Antibody Fv design against ribosomal protein uL18

The target was large ribosomal subunit protein uL18 from Lachnoclostridium phytofermentans.

Target sequence: MVKKVNKSEVRIKKHNRIRNRFSGTPTRPRLAVFRSNNHMYAQIIDDTVGNTLVSASTLEKGVKAELEKTNDVAAAAMLGTVIAKKALEKGITTVVFDRGGFIYQGKVQALAEAAREAGLNF

Starting Fv, with VH and VL each numbered sequentially: VH: QVQLVESGGGVVQPGRSLRLSCASSGFTLRKYQIHWVRQPPGKGLEWVAFITPVGGEQYYSDSVKGRFTISRDNSKNTVYLQMNSLRAEDTALYYCARLEPYEEEGAGLDYWGQGTLVTVSS VL: EIVLTQSPSSLSASVQDRVTITCRASQVISDALAWFQQKPGKAPKLLIYAASNLQSGVPSRFRGSGSGTDFTLTISSLQPEDFATYYCQQDLYLPWTFGGGTKVDIK

This is the structural model for those sequences.
Amino acid sequence: MVKKVNKSEVRIKKHNRIRNRFSGTPTRPRLAVFRSNNHMYAQIIDDTVGNTLVSASTLEKGVKAELEKTNDVAAAAMLGTVIAKKALEKGITTVVFDRGGFIYQGKVQALAEAAREAGLNF
Amino acid sequence: QVQLVESGGGVVQPGRSLRLSCASSGFTLRKYQIHWVRQPPGKGLEWVAFITPVGGEQYYSDSVKGRFTISRDNSKNTVYLQMNSLRAEDTALYYCARLEPYEEEGAGLDYWGQGTLVTVSS
Amino acid sequence: EIVLTQSPSSLSASVQDRVTITCRASQVISDALAWFQQKPGKAPKLLIYAASNLQSGVPSRFRGSGSGTDFTLTISSLQPEDFATYYCQQDLYLPWTFGGGTKVDIK
């Protein structure tokens, strides 16, 4: 019988593999997703110099005012739209999506689909 | 069978307007960005504009911004390019092209129409 | 705006020759580069996306390589149907831009 693996440890290992794949080579800007207890965050990062090019979160007044909750699927979708519009305003069209080790379902999927609907290419 | 067919080109005087159509078949248009790319006779390719999958956002090159309007009617499987205040330098073969969305591997402008010729001359 | 400089602007080669075309970007564009083939009177055809990925249905003799600013399209054994003009294109930043093209003639 196979021992059950700690889900937190598996997620951290997947996330580290994605980051390692992008380090040390020229890569497209990276769309990264992060969560806190009550909020969601998205950043587009230039890994070649370590700079955040654009960011968005459910803490922003314009985003928060449009949401009933700040940590559900609807919040994730709105965040996806917001980060994509900010990127395109700066002329950034194409990114690599960093799921942070999460599978492509639920909130992560909603964010990604909304970002693509808003014109971001990934 | 994926197809894109442009129409509406012709010969017009400077300052006049034309509307181009890009009719699609064989795929669900509302899922894709559509781009217009033009090619002056005997010259290279120039990106003109794109519209997001559901049509919420439109982006233009500086050479056409304010004069051209891209739009879509997904129920008719058609994208339009309204070209106002035409200039001699707008003379070109106009292509529409579909952007296959990136998935982890990426994609690009994978299907193009055959183009419709716009000639702007006195 | 990002300028893509292709080299050479034209070349002549024989069937079965190895052909190499370069594209240099004026700024770093990571791997966000595509290659297109265009035959006279036809629309461009996507060959390579994201610098090195072969589009479905494209013969394996076509290979893309490079990242950052310097990119290469290689045809390992030129065939009669490869007589065309080739364009590189960057899709990282607006406006999207194309190279000036490389015309490949068969001797």

All structures and binding outcomes described here were computed rather than measured.

Round 1. Threonine in place of VH Tyr102 gave a poorer predicted binder than the starting design, which remained the incumbent. This CDR-H3 tyrosine had packed against target Arg28, Thr94, Asn121 and Phe122, with its backbone hydrogen-bonded to Asn121. The variant could not be placed reliably on the target, perhaps because threonine was too small to span that patch.

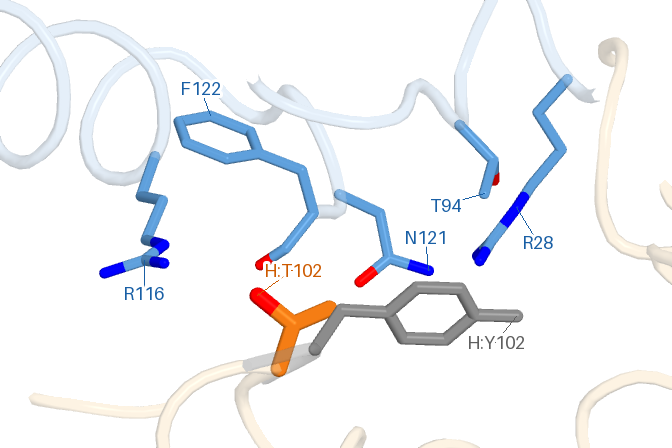
Threonine (orange) in place of VH Tyr102 (gray), overlaid on the incumbent's pose, with target Arg28, Thr94, Asn121 and Phe122 (blue). The close-ups each come from a single predicted structure, whose polar contacts are dashed; a bond that most other predictions lack is treated as absent in the text.

Round 2. Isoleucine in place of VL Leu94 was predicted to weaken binding. The CDR-L3 leucine had rested against target Thr93 and shared a backbone-to-backbone hydrogen bond with target Gly91. No dependable complex emerged, but branching closer to the backbone may have disturbed this pairing.

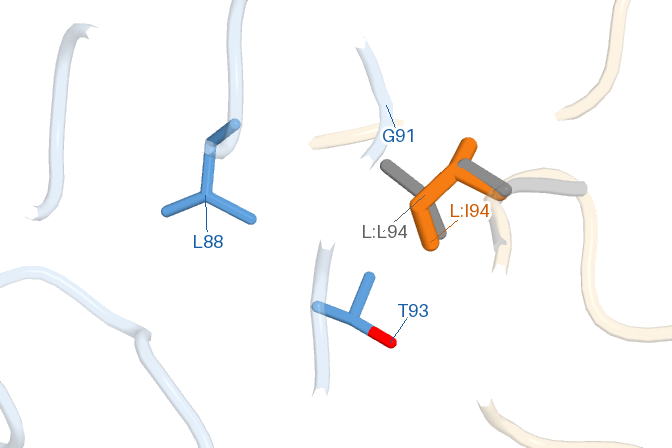
Isoleucine in place of VL Leu94, overlaid near target Leu88, Gly91 and Thr93.

Round 3. Methionine in place of VH Leu99, together with tyrosine in place of VL Asp91, underperformed in silico. The CDR-H3 leucine had packed against target Asn121, while the CDR-L3 aspartate's backbone hydrogen-bonded to target Thr93 and Thr94. A bulky ring might have displaced that backbone, although the pose was uncertain and neither substitution was tested alone.

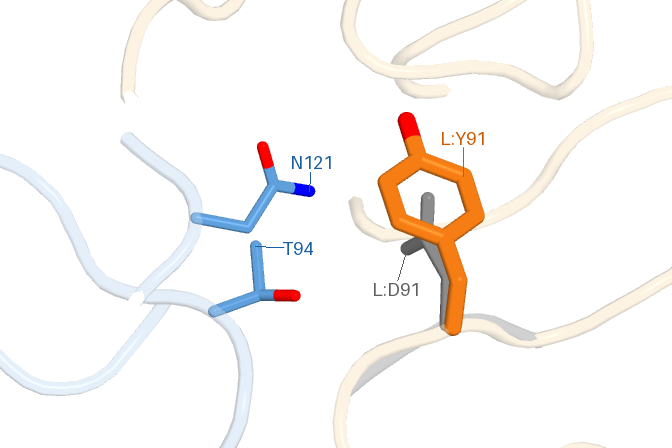
Tyrosine in place of VL Asp91, overlaid near target Thr94 and Asn121.

Round 4. With glutamate in place of VL Tyr93, predicted binding was weaker. The CDR-L3 tyrosine had lain against target Ile92, and the variant found no convincing pose. A charged carboxylate was probably a worse partner than an aromatic ring for that hydrophobic residue.

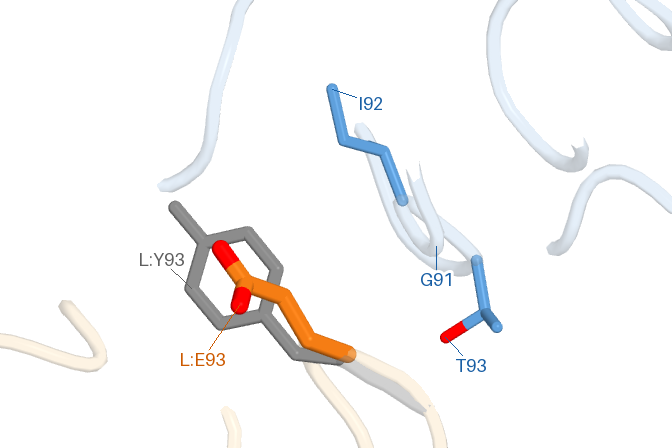
Glutamate in place of VL Tyr93, overlaid near target Gly91, Ile92 and Thr93.

Round 5. Leucine in place of VH Thr52 and phenylalanine in place of VH Glu104 produced a predicted loss. The CDR-H2 threonine had grazed target Glu117, Ala118 and Gly119, and the CDR-H3 glutamate had formed a salt bridge with target Arg99. Crowding at the first site or lost charge at the second could have contributed, but the new contacts were unresolved.

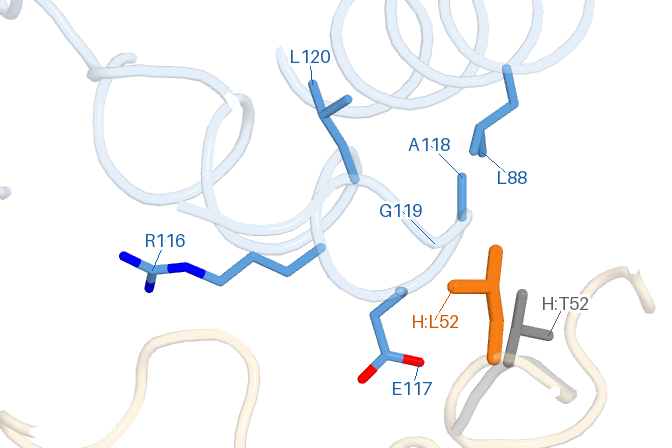
Leucine in place of VH Thr52, overlaid near target Glu117, Ala118 and Gly119.

Round 6. Valine in place of VH Pro101 made the Fv a poorer predicted binder. The CDR-H3 proline had only brushed target Asn121 and Phe122, and the variant's placement was unreliable. These marginal contacts did not explain the result.

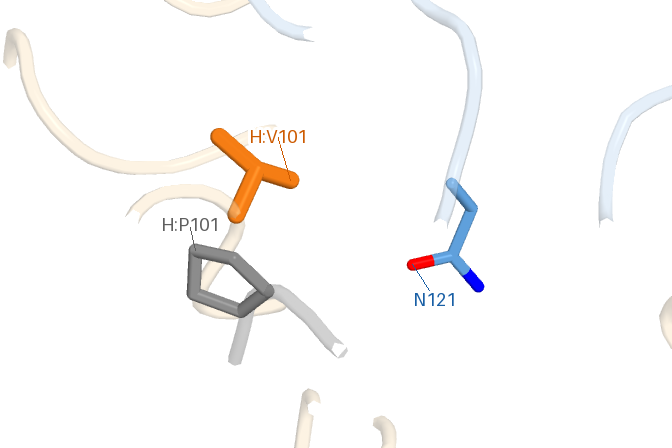
Valine in place of VH Pro101, overlaid near target Asn121.

Round 7. Leucine in place of VH Phe50 underperformed the incumbent in silico. The CDR-H2 phenylalanine had made only glancing contact with target Leu88 and Gly119, yet the variant lacked a trustworthy pose. The ring may have supported neighboring binder residues in a way the smaller leucine could not.

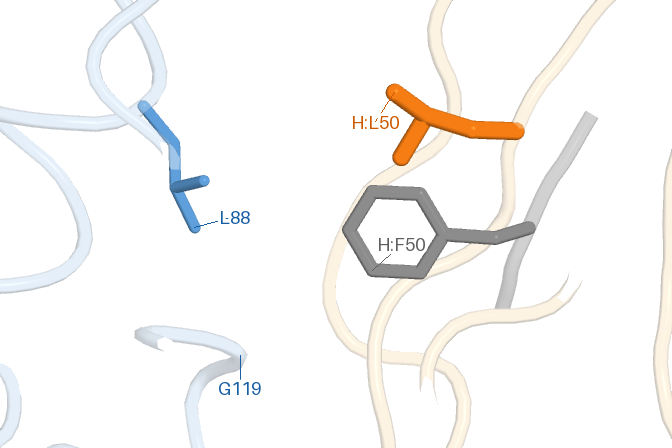
Leucine in place of VH Phe50, with target Leu88 and Gly119.

Round 8. Aspartate in place of VH Thr52, combined with tryptophan in place of VL Leu92, was predicted to weaken binding. The CDR-L3 leucine had nestled against target Arg28, Pro29 and Thr94 while its backbone hydrogen-bonded to target Thr93. Tryptophan may have been too large there, or aspartate may have been repelled by target Glu117; the uncertain model could not separate these possibilities.

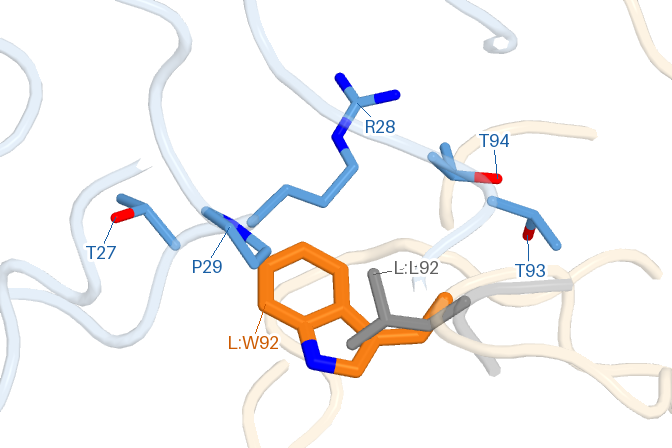
Tryptophan in place of VL Leu92, overlaid near target Arg28, Pro29, Thr93 and Thr94.

Round 9. Glycine in place of VH Tyr59 brought a predicted loss. The CDR-H2 tyrosine had packed against target Leu88, and no reliable arrangement was found without it. Removing the side chain presumably uncovered that hydrophobic surface and may also have loosened the binder's backbone.

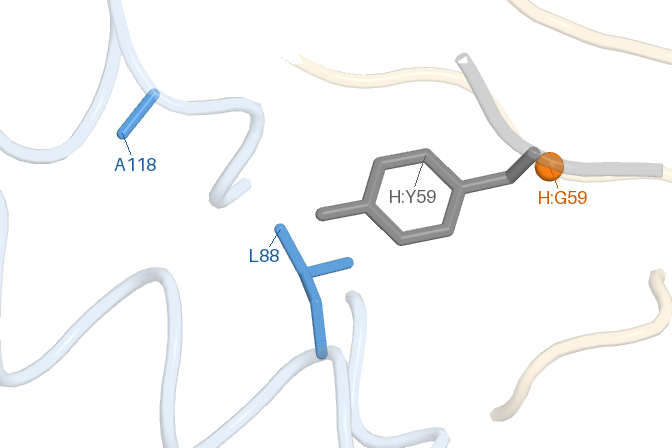
Glycine in place of VH Tyr59, overlaid near target Leu88 and Ala118.

Round 10. With tyrosine in place of VL Leu94, predicted binding was weaker. The leucine's contacts with target Gly91 and Thr93 could not be confirmed in the variant's doubtful pose. Since both an isomer and a larger aromatic had underperformed, the site appeared to prefer leucine's particular shape.

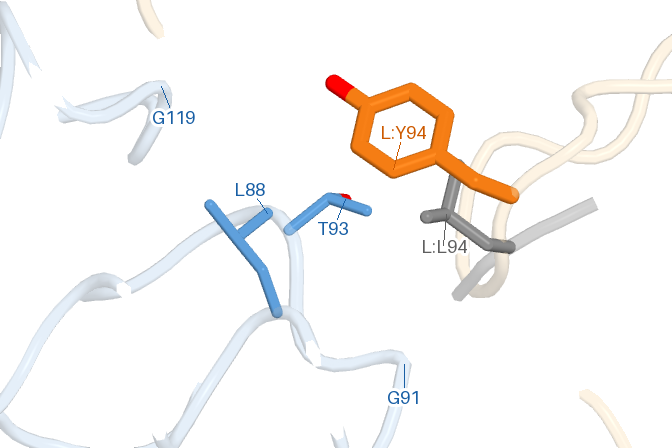
Tyrosine in place of VL Leu94, with target Leu88, Gly91, Thr93 and Gly119.

Round 11. Asparagine in place of VL Asp91 and arginine in place of VL Leu92 yielded a poorer predicted binder. Both original residues had hydrogen-bonded to target Thr93 through their backbones, and the new geometry was indeterminate. Removing a negative charge and adding a positive one plausibly suited target Arg28 badly, though the two effects were not isolated.

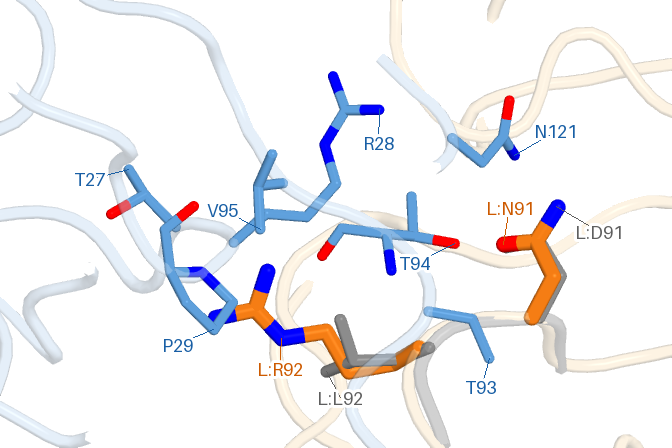
Asparagine and arginine in place of VL Asp91 and Leu92, overlaid near target Arg28, Thr93 and Thr94.

Round 12. Asparagine in place of VL Tyr93 underperformed in silico, and the starting design remained the incumbent. As with glutamate, the variant had no well-defined pose. Both results suggested that smaller polar side chains could not replace the ring's packing against target Ile92.

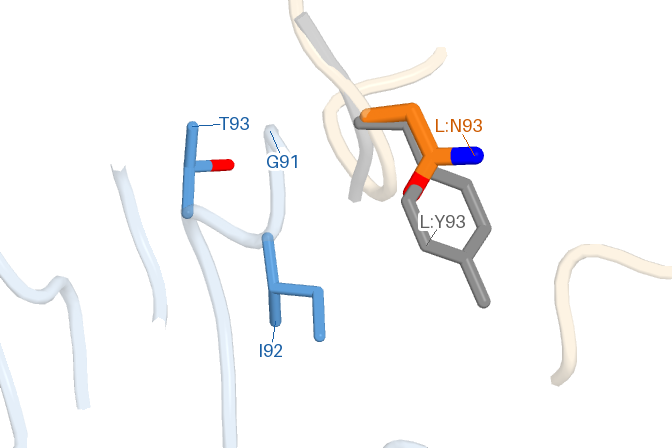
Asparagine in place of VL Tyr93, overlaid near target Gly91, Ile92 and Thr93.

Round 13. Leucine in place of VH Gly55 was predicted to strengthen binding, and the variant became the incumbent. The CDR-H2 glycine had made no consistent contact, whereas leucine lightly touched Thr81, Lys85 and Glu117 on the target's helices. Added nonpolar surface at a previously unused position may have helped, although such light contacts offered only a partial explanation.

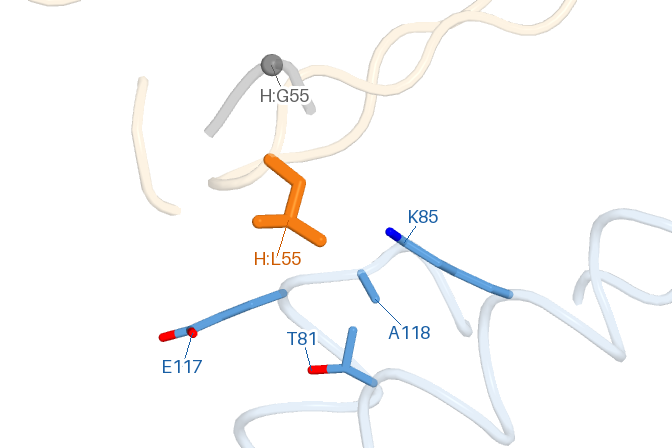
Leucine in place of VH Gly55, with the earlier binder overlaid on the new pose, near target Thr81, Lys85, Glu117 and Ala118.

Round 14. Tyrosine in place of VL Ala32 caused a large predicted loss and was not retained. The CDR-L1 alanine had no persistent target contact, so lost interactions did not account for the result. The variant could not be positioned with confidence, but its ring may have crowded the target around Arg28, Pro29 and Thr94.

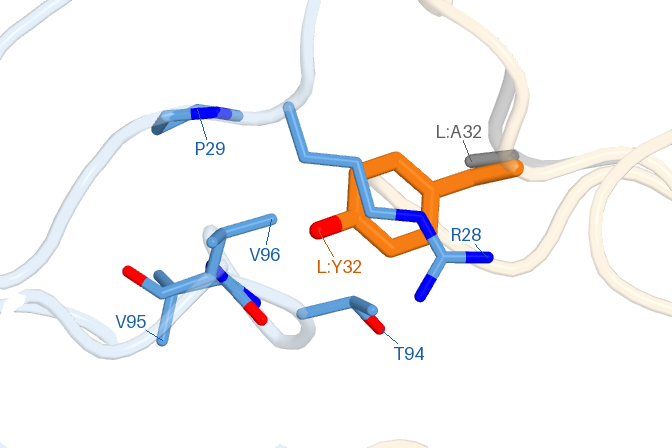
Tyrosine in place of VL Ala32, overlaid near target Arg28, Pro29 and Thr94.

Round 15. Aspartate in place of VH Glu57, together with leucine in place of VH Glu105, gave a predicted gain, and both were carried forward. In CDR-H2, the shorter aspartate kept the salt bridge to target Lys85 but gave up packing against it. In CDR-H3, Leu105 hydrogen-bonded through its backbone to target Arg28, whereas the glutamate had made no lasting contact. Target Asn121 gained a hydrogen bond from VH Gln33 and packing from VH Ala107, while losing packing from VH Leu99. These shifts suggested that CDR-H3 had resettled, but neither substitution could be credited alone.

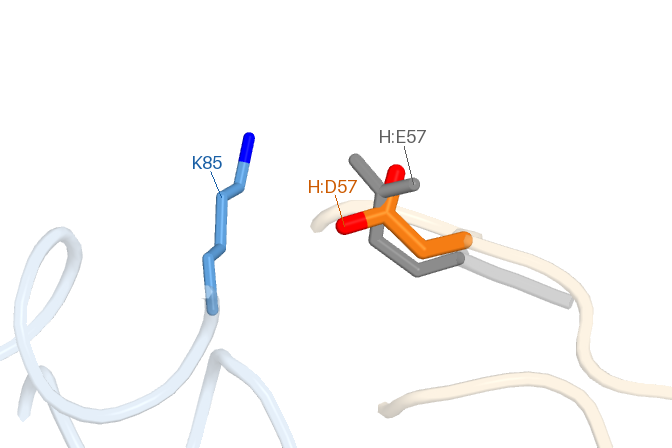
Aspartate in place of VH Glu57, with target Lys85.

Round 16. Isoleucine in place of VH Pro101 outperformed the incumbent in silico by a wide margin and was kept. The proline had no stable target contact in that incumbent, whereas isoleucine packed against target Asn121. The salt bridge between VH Glu104 and target Arg99 disappeared, implying that it was dispensable here. Isoleucine's extra carbon may have provided reach that valine lacked in round 6, but the intervening substitutions could also have explained the difference.

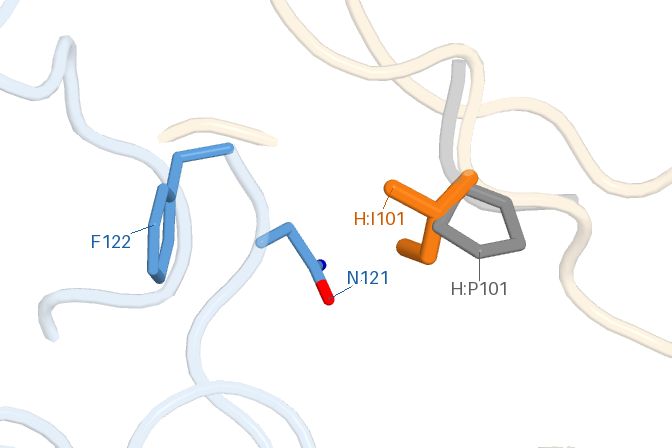
Isoleucine in place of VH Pro101, with target Asn121 and Phe122.

The best design carried VH Leu55, Asp57, Ile101 and Leu105 with an unchanged VL, and was a far better predicted binder than the starting Fv.

Final sequence: VH: QVQLVESGGGVVQPGRSLRLSCASSGFTLRKYQIHWVRQPPGKGLEWVAFITPVLGDQYYSDSVKGRFTISRDNSKNTVYLQMNSLRAEDTALYYCARLEIYEELGAGLDYWGQGTLVTVSS VL: EIVLTQSPSSLSASVQDRVTITCRASQVISDALAWFQQKPGKAPKLLIYAASNLQSGVPSRFRGSGSGTDFTLTISSLQPEDFATYYCQQDLYLPWTFGGGTKVDIK

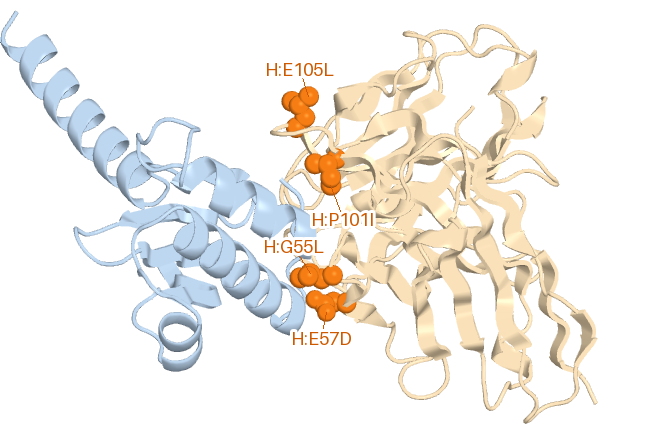
The final complex, with the target pale blue, the binder pale orange and side chains that differ from the start as orange spheres.

Overall, the predictions favored a VL that paired its CDR-L3 backbone with the target loop from Gly91 to Thr94. They favored keeping leucines at VL 92 and 94 and an aromatic ring at VL 93 against target Ile92. VL Trp96 hydrogen-bonded to target Thr93, VL Ser30 to the backbone of target Thr27, and VL Asp31 formed a salt bridge with target Arg28, although these positions were never varied.

In VH, the predictions favored meeting the target's helices with nonpolar Leu55 against target Ala118, an acid at 57 beside target Lys85, and aromatics at 50 and 59 near target Leu88. Target Asn121 was best served by a hydrogen bond from VH Gln33 and aliphatic packing from VH Ile101 and Ala107. The final model also paired VH Glu103 with target Arg116 and the VH Leu105 backbone with target Arg28. Tyrosine was preferred to threonine at VH 102, though its initial contacts did not persist in that model.

The predictions disfavored shrinking the interface aromatics, reshaping VL Leu94, placing small polar or acidic side chains against target Ile92 and, most strongly, introducing a bulky ring at VL 32.